The target is the lipocalin-like domain-containing protein from Pseudoxanthomonas suwonensis.

Target sequence: MKSRRSMMFVLLPLLSLAGGAQAATDACVVGTWEPVGNAATDWMQRNAPGMQVAIAQQQGTLEFRGDGSYAAGGSAEATATSASGMSATTRDAQFQAQGSWSTAGGRLTLRPSRESTSGTMKIQVPGGRTLEMPMPRGPAQVQDMQYACSGAELETRMAIRNATPIVQRYRRLR

Starting binder sequence: MEEKERSNEEKKYYKEKLKEFLKEDDDDDDDENVKEFLKFMKYVYVFFYDSFGFVSVVDMFDFLEDIVEELIEEFA

Modelled complex:
Amino acid sequence: MKSRRSMMFVLLPLLSLAGGAQAATDACVVGTWEPVGNAATDWMQRNAPGMQVAIAQQQGTLEFRGDGSYAAGGSAEATATSASGMSATTRDAQFQAQGSWSTAGGRLTLRPSRESTSGTMKIQVPGGRTLEMPMPRGPAQVQDMQYACSGAELETRMAIRNATPIVQRYRRLR
Amino acid sequence: MEEKERSNEEKKYYKEKLKEFLKEDDDDDDDENVKEFLKFMKYVYVFFYDSFGFVSVVDMFDFLEDIVEELIEEFA
Repeated sequence: MKSRRSMMFVLLPLLSLAGGAQAATDACVVGTWEPVGNAATDWMQRNAPGMQVAIAQQQGTLEFRGDGSYAAGGSAEATATSASGMSATTRDAQFQAQGSWSTAGGRLTLRPSRESTSGTMKIQVPGGRTLEMPMPRGPAQVQDMQYACSGAELETRMAIRNATPIVQRYRRLR
Repeated sequence: MEEKERSNEEKKYYKEKLKEFLKEDDDDDDDENVKEFLKFMKYVYVFFYDSFGFVSVVDMFDFLEDIVEELIEEFA
């Protein structure tokens, strides 16, 4: 009785697999950021004139880590009212996301691995009818945007189909 | 792949809620009122999501655009 099964010993890990947090390259982006202003208000004025918006409370942070991971979280209380008297209000909206990030060629890419959204939006139309909608969880997808980073400031520009881009600005918290 | 299937289920849920609301409207409403309401819903969702300072707005806008187009075909 003899056994000759002994060849395949060493598949050296020169081929590191999957899960590479290797592509987080721009050191300027590493840090914790807070939104400045409200890009959606500016965007809405361009794309839906006559809409009045009010943000009663907004909090959020966006953290990019040197290991290529990111985490984001925020909450908001806001109201929007159309010229025809339709209104929408949220008082309990919250959002969290995490995943990986990378930069290349002046672009910032986010690859979410987990997102959660909670809260409701209450809509009122003329005539007193109301509709209550939960905040939807859209599919998590890779997001790719132009960016500029200069120490204390981060700006992103995101293309939107059939609309003008959204330009978001952040200040560094640390 | 799993997230695409979940998104389709969410799309159907939201479409049906909006559709039920539109069916309860007055009968003298016309296509312009339906379009105005659906456009309002689309922009309000974008506004609320962007108020968090996140970058998920594109998914939400495309998601709602599909719903709005489908409902306009059905109601208008």

All structures and binding effects here are computed, not measured, and may be mistaken.

I'm planning to introduce M41->H into the binder. What happens to binding?

Prediction: Binding stays about the same. M41, in the second helix, rests against target I123, and histidine keeps that contact, so the site seems to tolerate a more polar side chain. The starting binder remains the parent sequence.

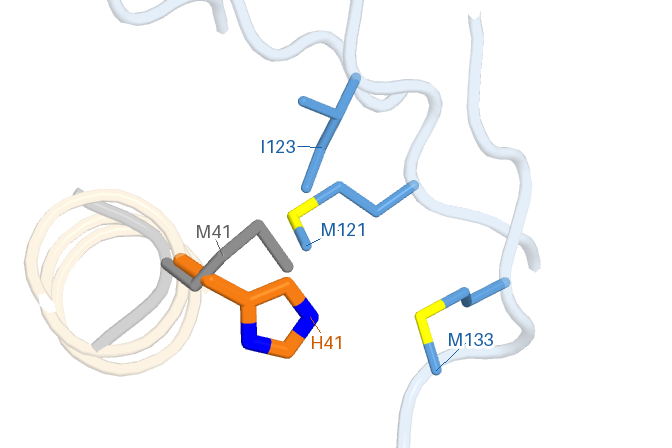
M41->H, with the old side chain in gray, the new one in orange, and target M121, I123 and M133 in blue. Throughout, dashed lines are the polar contacts of just the one model drawn; the text counts only contacts that most of the models share.

Is E3->L harmful or helpful to the complex with the target?

Prediction: Helpful. In the binder's N-terminal loop, E3 touches only target A140, whereas leucine also lies along target P112, S113, R114 and E115. An uncharged, hydrophobic side chain probably settles against this stretch more easily than glutamate, which prefers water. E3->L joins the parent sequence.

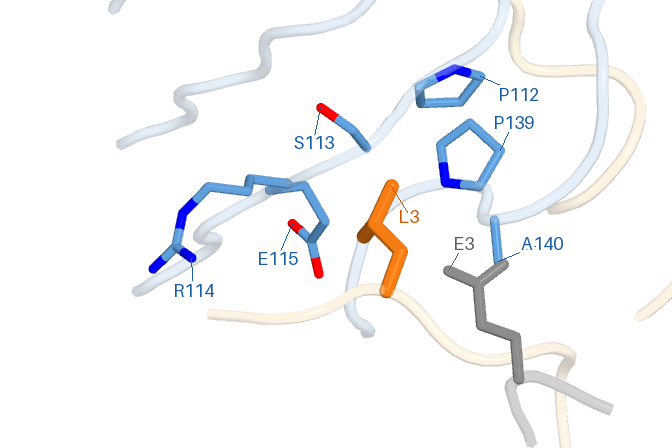
E3->L beside target P112 through E115, P139 and A140, with the old binder laid onto the new pose.

How would you characterise the effect of R6->Y on binding?

Prediction: Neutral; binding is essentially unaltered. Binder loop residue R6 hydrogen-bonds to the backbone of target R137, but brings two positive charges close together. Tyrosine keeps the bond, removes the like charge and leans on R137. Lost contacts from binder V55 to target P139 and binder E65 to target R161 may offset this. R6 stays.

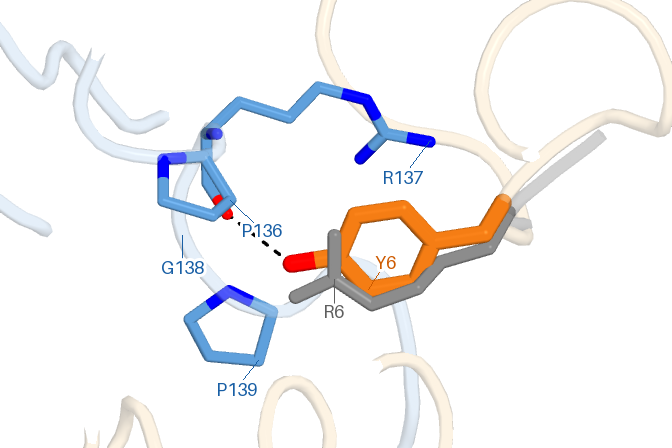
R6->Y beside target P136, R137, G138 and P139.

Is the E36->F variant better or worse at binding than the parent sequence?

Prediction: It is worse. E36, in the second helix, hydrogen-bonds to target S84 and touches target M86. Phenylalanine meets target S82 and M86 but cannot form that bond, and binder R6 and Y45 also lose hydrogen bonds to the target backbone. The added hydrophobic contact apparently does not repay these losses, and E36 is retained.

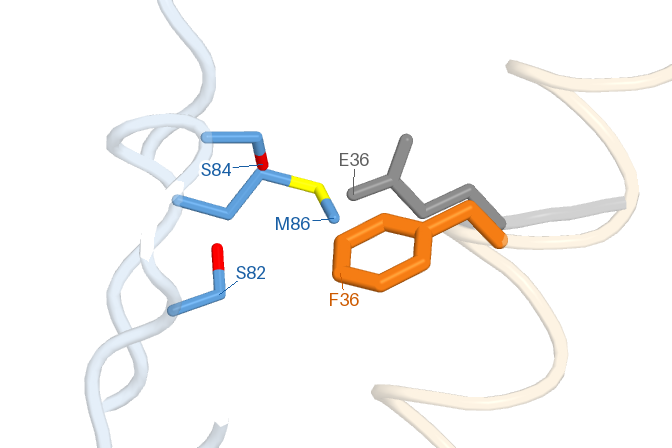
E36->F near target S82, S84 and M86.

I'm planning to introduce D25->A and S56->N together. What happens to binding?

Prediction: Binding stays put. Both positions lie in binder loops. Alanine gives up the salt bridge from D25 to target R129. Asparagine loses serine's hydrogen bond to target Q143, but still touches that residue and reaches target P139. The effects may be small or may cancel, and neither replacement is kept.

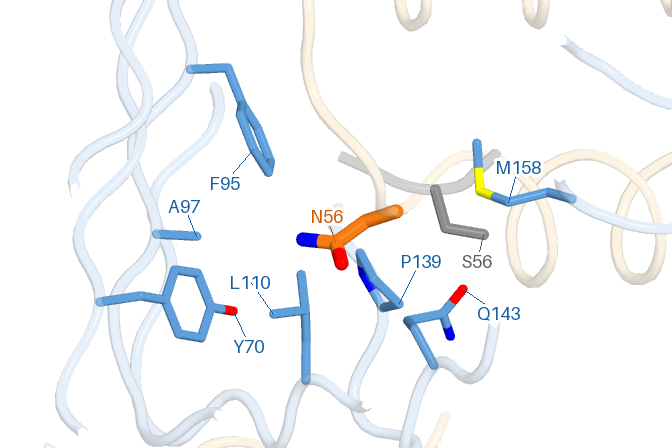
S56->N among target residues including F95, P139, Q143 and M158.

Is F54->I harmful or helpful to the complex?

Prediction: Neither; roughly neutral. F54, in the loop after the second helix, contacts a broad target patch that includes L62, A72, G73 and Y170. Isoleucine contacts only target F95, while binder V55 trades target F95 and P139 for M145 and T156. The loop may compensate by rearranging. The parent sequence keeps F54.

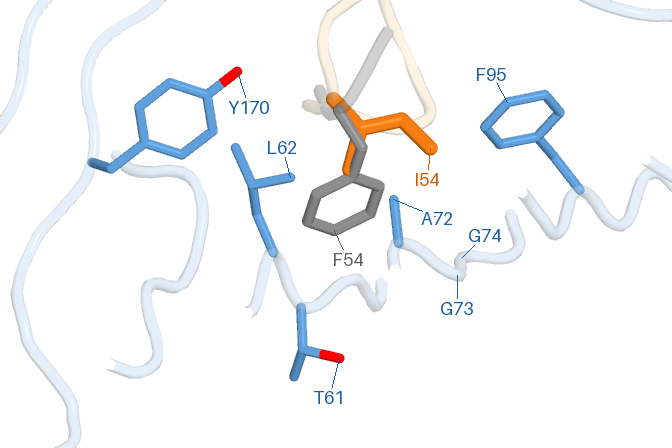
F54->I among target residues including L62, A72, F95 and Y170.

What is the combined effect of F52->L and V55->P on binding?

Prediction: Favourable; binding improves. At the end of the second helix, leucine keeps phenylalanine's target partners S75, A76, A93, Q94 and F95. In the following loop, valine touches target F95 and P139, whereas proline sits among target L62, A72, F95 and L110, taking over some contacts from binder F54. Its rigid ring may steady the loop against this hydrophobic patch, but neither replacement can be credited alone. Both enter the parent sequence.

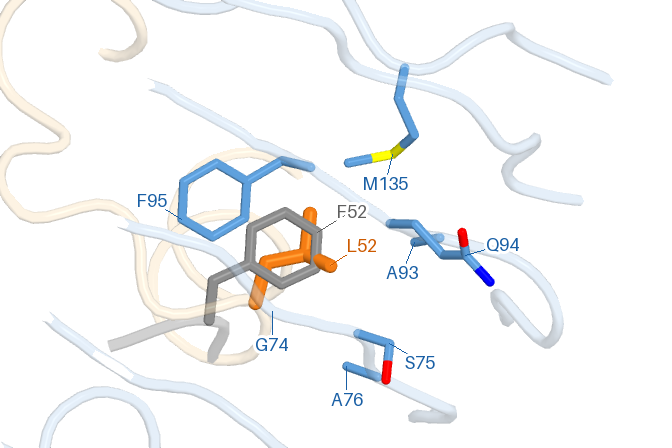
F52->L among target residues including S75, A76, A93, Q94 and F95.

Is the F37->K variant better or worse at binding than the parent sequence?

Prediction: It is worse. F37, in the second helix, lies against target M86 and V125, and lysine retains only M86. A charged side chain is probably a poor match for these nonpolar neighbours. Farther away, binder K4, E5 and R6 lose hydrogen bonds to target R137. F37 stays.

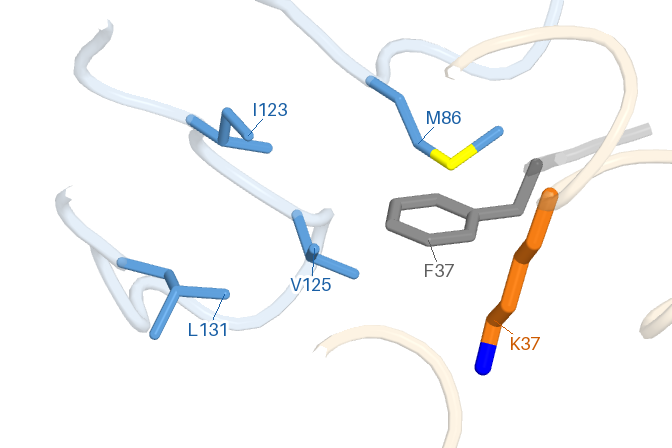
F37->K near target M86, I123, V125 and L131.

I'm planning to introduce Y13->I. What happens to binding?

Prediction: Binding hardly changes. Y13, in the first helix, rests on target P134, while isoleucine finds no lasting partner. Binder Y49 gains a hydrogen bond to the backbone of target R137, so the lost contact seems either minor or compensated. The replacement is not carried forward.

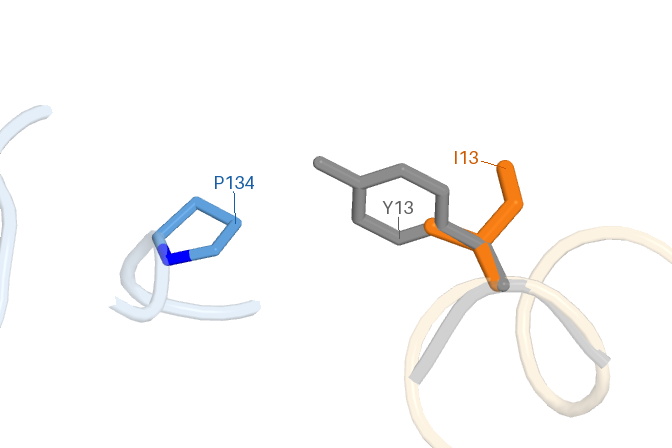
Y13->I beside target P134.

Is the pair Y43->K and S51->L harmful or helpful to the complex?

Prediction: Neither, on balance. Both positions are in the second helix. Lysine exchanges tyrosine's contacts with target W43, M44, N47 and A48 for a hydrogen bond to the N47 backbone. Leucine preserves serine's backbone hydrogen bond to target Q58 and adds packing against target I55, Q58 and A76. Binder L3 also loses touch with target P112, S113 and R114. Gains may be masking losses, and the parent sequence is unchanged.

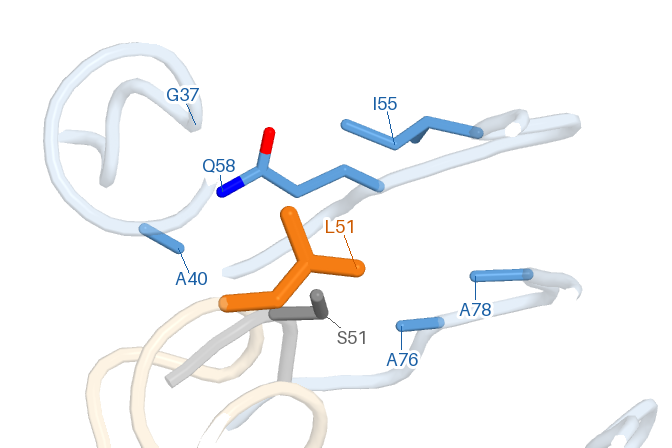
S51->L among target residues including I55, Q58, A76 and A78.

How would you characterise the effect of L3->R together with F40->D?

Prediction: Unfavourable; binding suffers. Arginine leaves the target patch that L3 covers, P112 through E115 plus A140, and only grazes target Q141 and V142. In the second helix, aspartate hydrogen-bonds to target S82, but loses phenylalanine's contacts with target S87 and A88 and puts a charge beside target M51 and M86. Either loss of hydrophobic packing could be responsible. Neither replacement is kept.

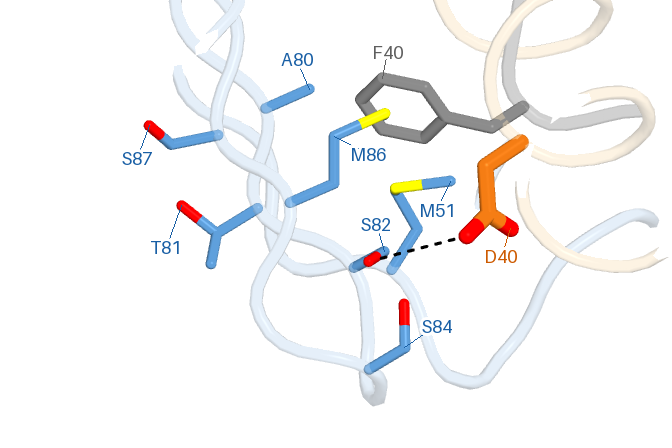
F40->D among target residues including M51, S82, M86 and S87.

Is the P55->L variant better or worse at binding than the parent sequence?

Prediction: It is worse. Of this loop proline's target partners, L62, A72, F95 and L110, leucine keeps only L110. Binder L3 also loses part of its patch. Since leucine is hydrophobic too, proline's compact shape or backbone constraint probably matters here. P55 remains.

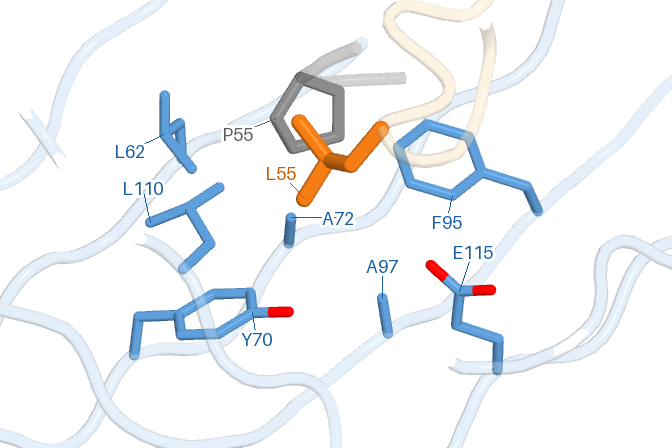
P55->L among target residues including L62, A72, F95 and L110.

I'm planning to introduce F40->I. What happens to binding?

Prediction: Binding decreases sharply. Binder F40 spans target M51, S82, M86, S87 and A88, but isoleucine reaches only the two methionines. Binder Y45 also loses its hydrogen bond to the backbone of target P134. Hydrophobicity alone seems insufficient, and a need for the broad, flat ring would also fit the variant containing F40->D. The parent sequence keeps F40.

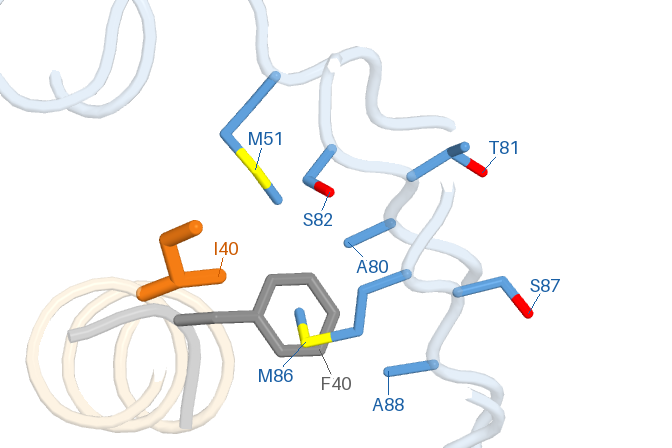
F40->I among target residues including M51, S82, M86, S87 and A88.

Is E24->A harmful or helpful to the complex?

Prediction: Roughly neutral. E24, at the end of the first helix, forms a salt bridge with target R129, which alanine merely brushes. Such bridges often add little when water competes for both charges, as may be the case here. E24 is retained.

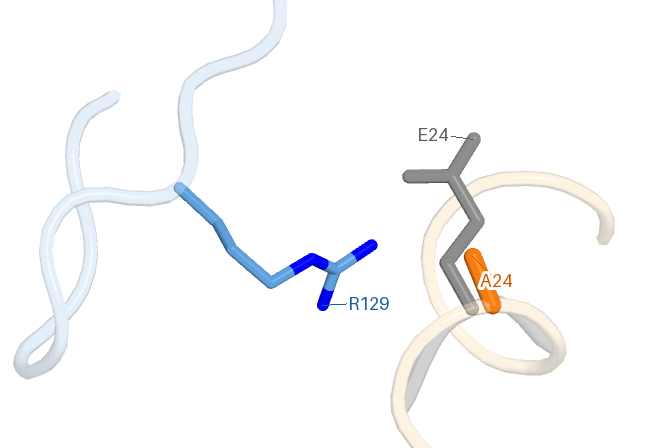
E24->A beside target R129.

What is the effect of V44->S on binding to the target?

Prediction: Favourable; binding improves. V44, midway along the second helix, contacts target A88 and M121, while serine only skims these and target M51 and A80. Serine's own contacts do not explain the gain. However, binder F40 now reaches target A80 and T81, and binder F37 reaches target I123, although binder F47 loses A80. The smaller side chain may let neighbouring rings settle closer. V44->S is carried forward.

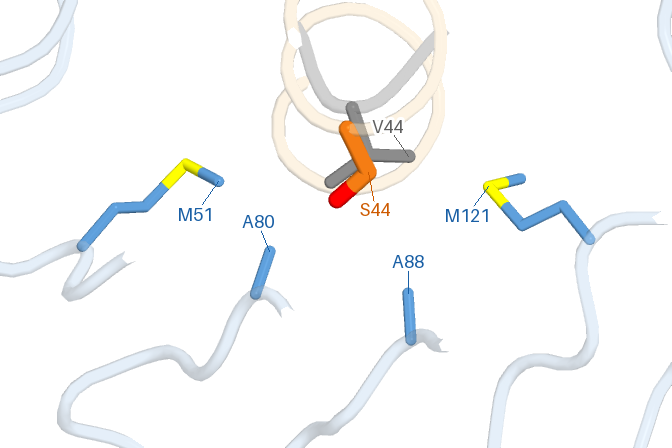
V44->S near target M51, A80, A88 and M121.

Which design comes out best overall?

Prediction: The variant combining E3->L, V44->S, F52->L and V55->P, which is expected to bind far better than the starting binder and has a confidently modelled interface.

Its sequence: MELKERSNEEKKYYKEKLKEFLKEDDDDDDDENVKEFLKFMKYSYVFFYDSLGFPSVVDMFDFLEDIVEELIEEFA

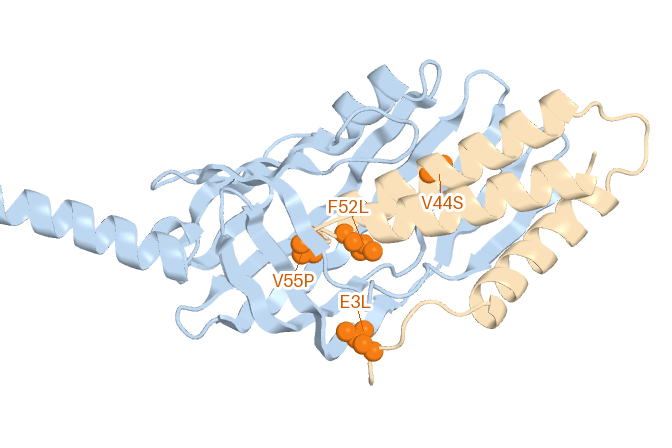
The whole final complex, with the target in pale blue, the binder in pale orange and the side chains that differ from the start as orange spheres.

What does this target want from a binder?

The predictions favour a second helix with a hydrophobic, largely aromatic face. The clearest preference is for binder F40, spread over target M51, M86 and A88, followed by binder F37 against target M86, I123 and V125. A small serine is preferred to valine at binder position 44, and binder E36 supplies a hydrogen bond to target S84. Binder Y14, F21, Y45, F47 and F48 also make broad contacts, though no variant tests them.

Elsewhere, the predictions favour leucine at binder position 3, along target P112 through E115, and the binder pair L52 and P55 around target F95. Binder positions 6, 13, 24, 41 and 54 each tolerate the one replacement tried, with no predicted gain.

The changes to avoid, by these predictions, are trading the ring at binder position 40 for isoleucine, placing lysine at 37, putting phenylalanine at 36 and exchanging P55 for leucine. Introducing charges at positions 3 and 40 together is also expected to weaken binding.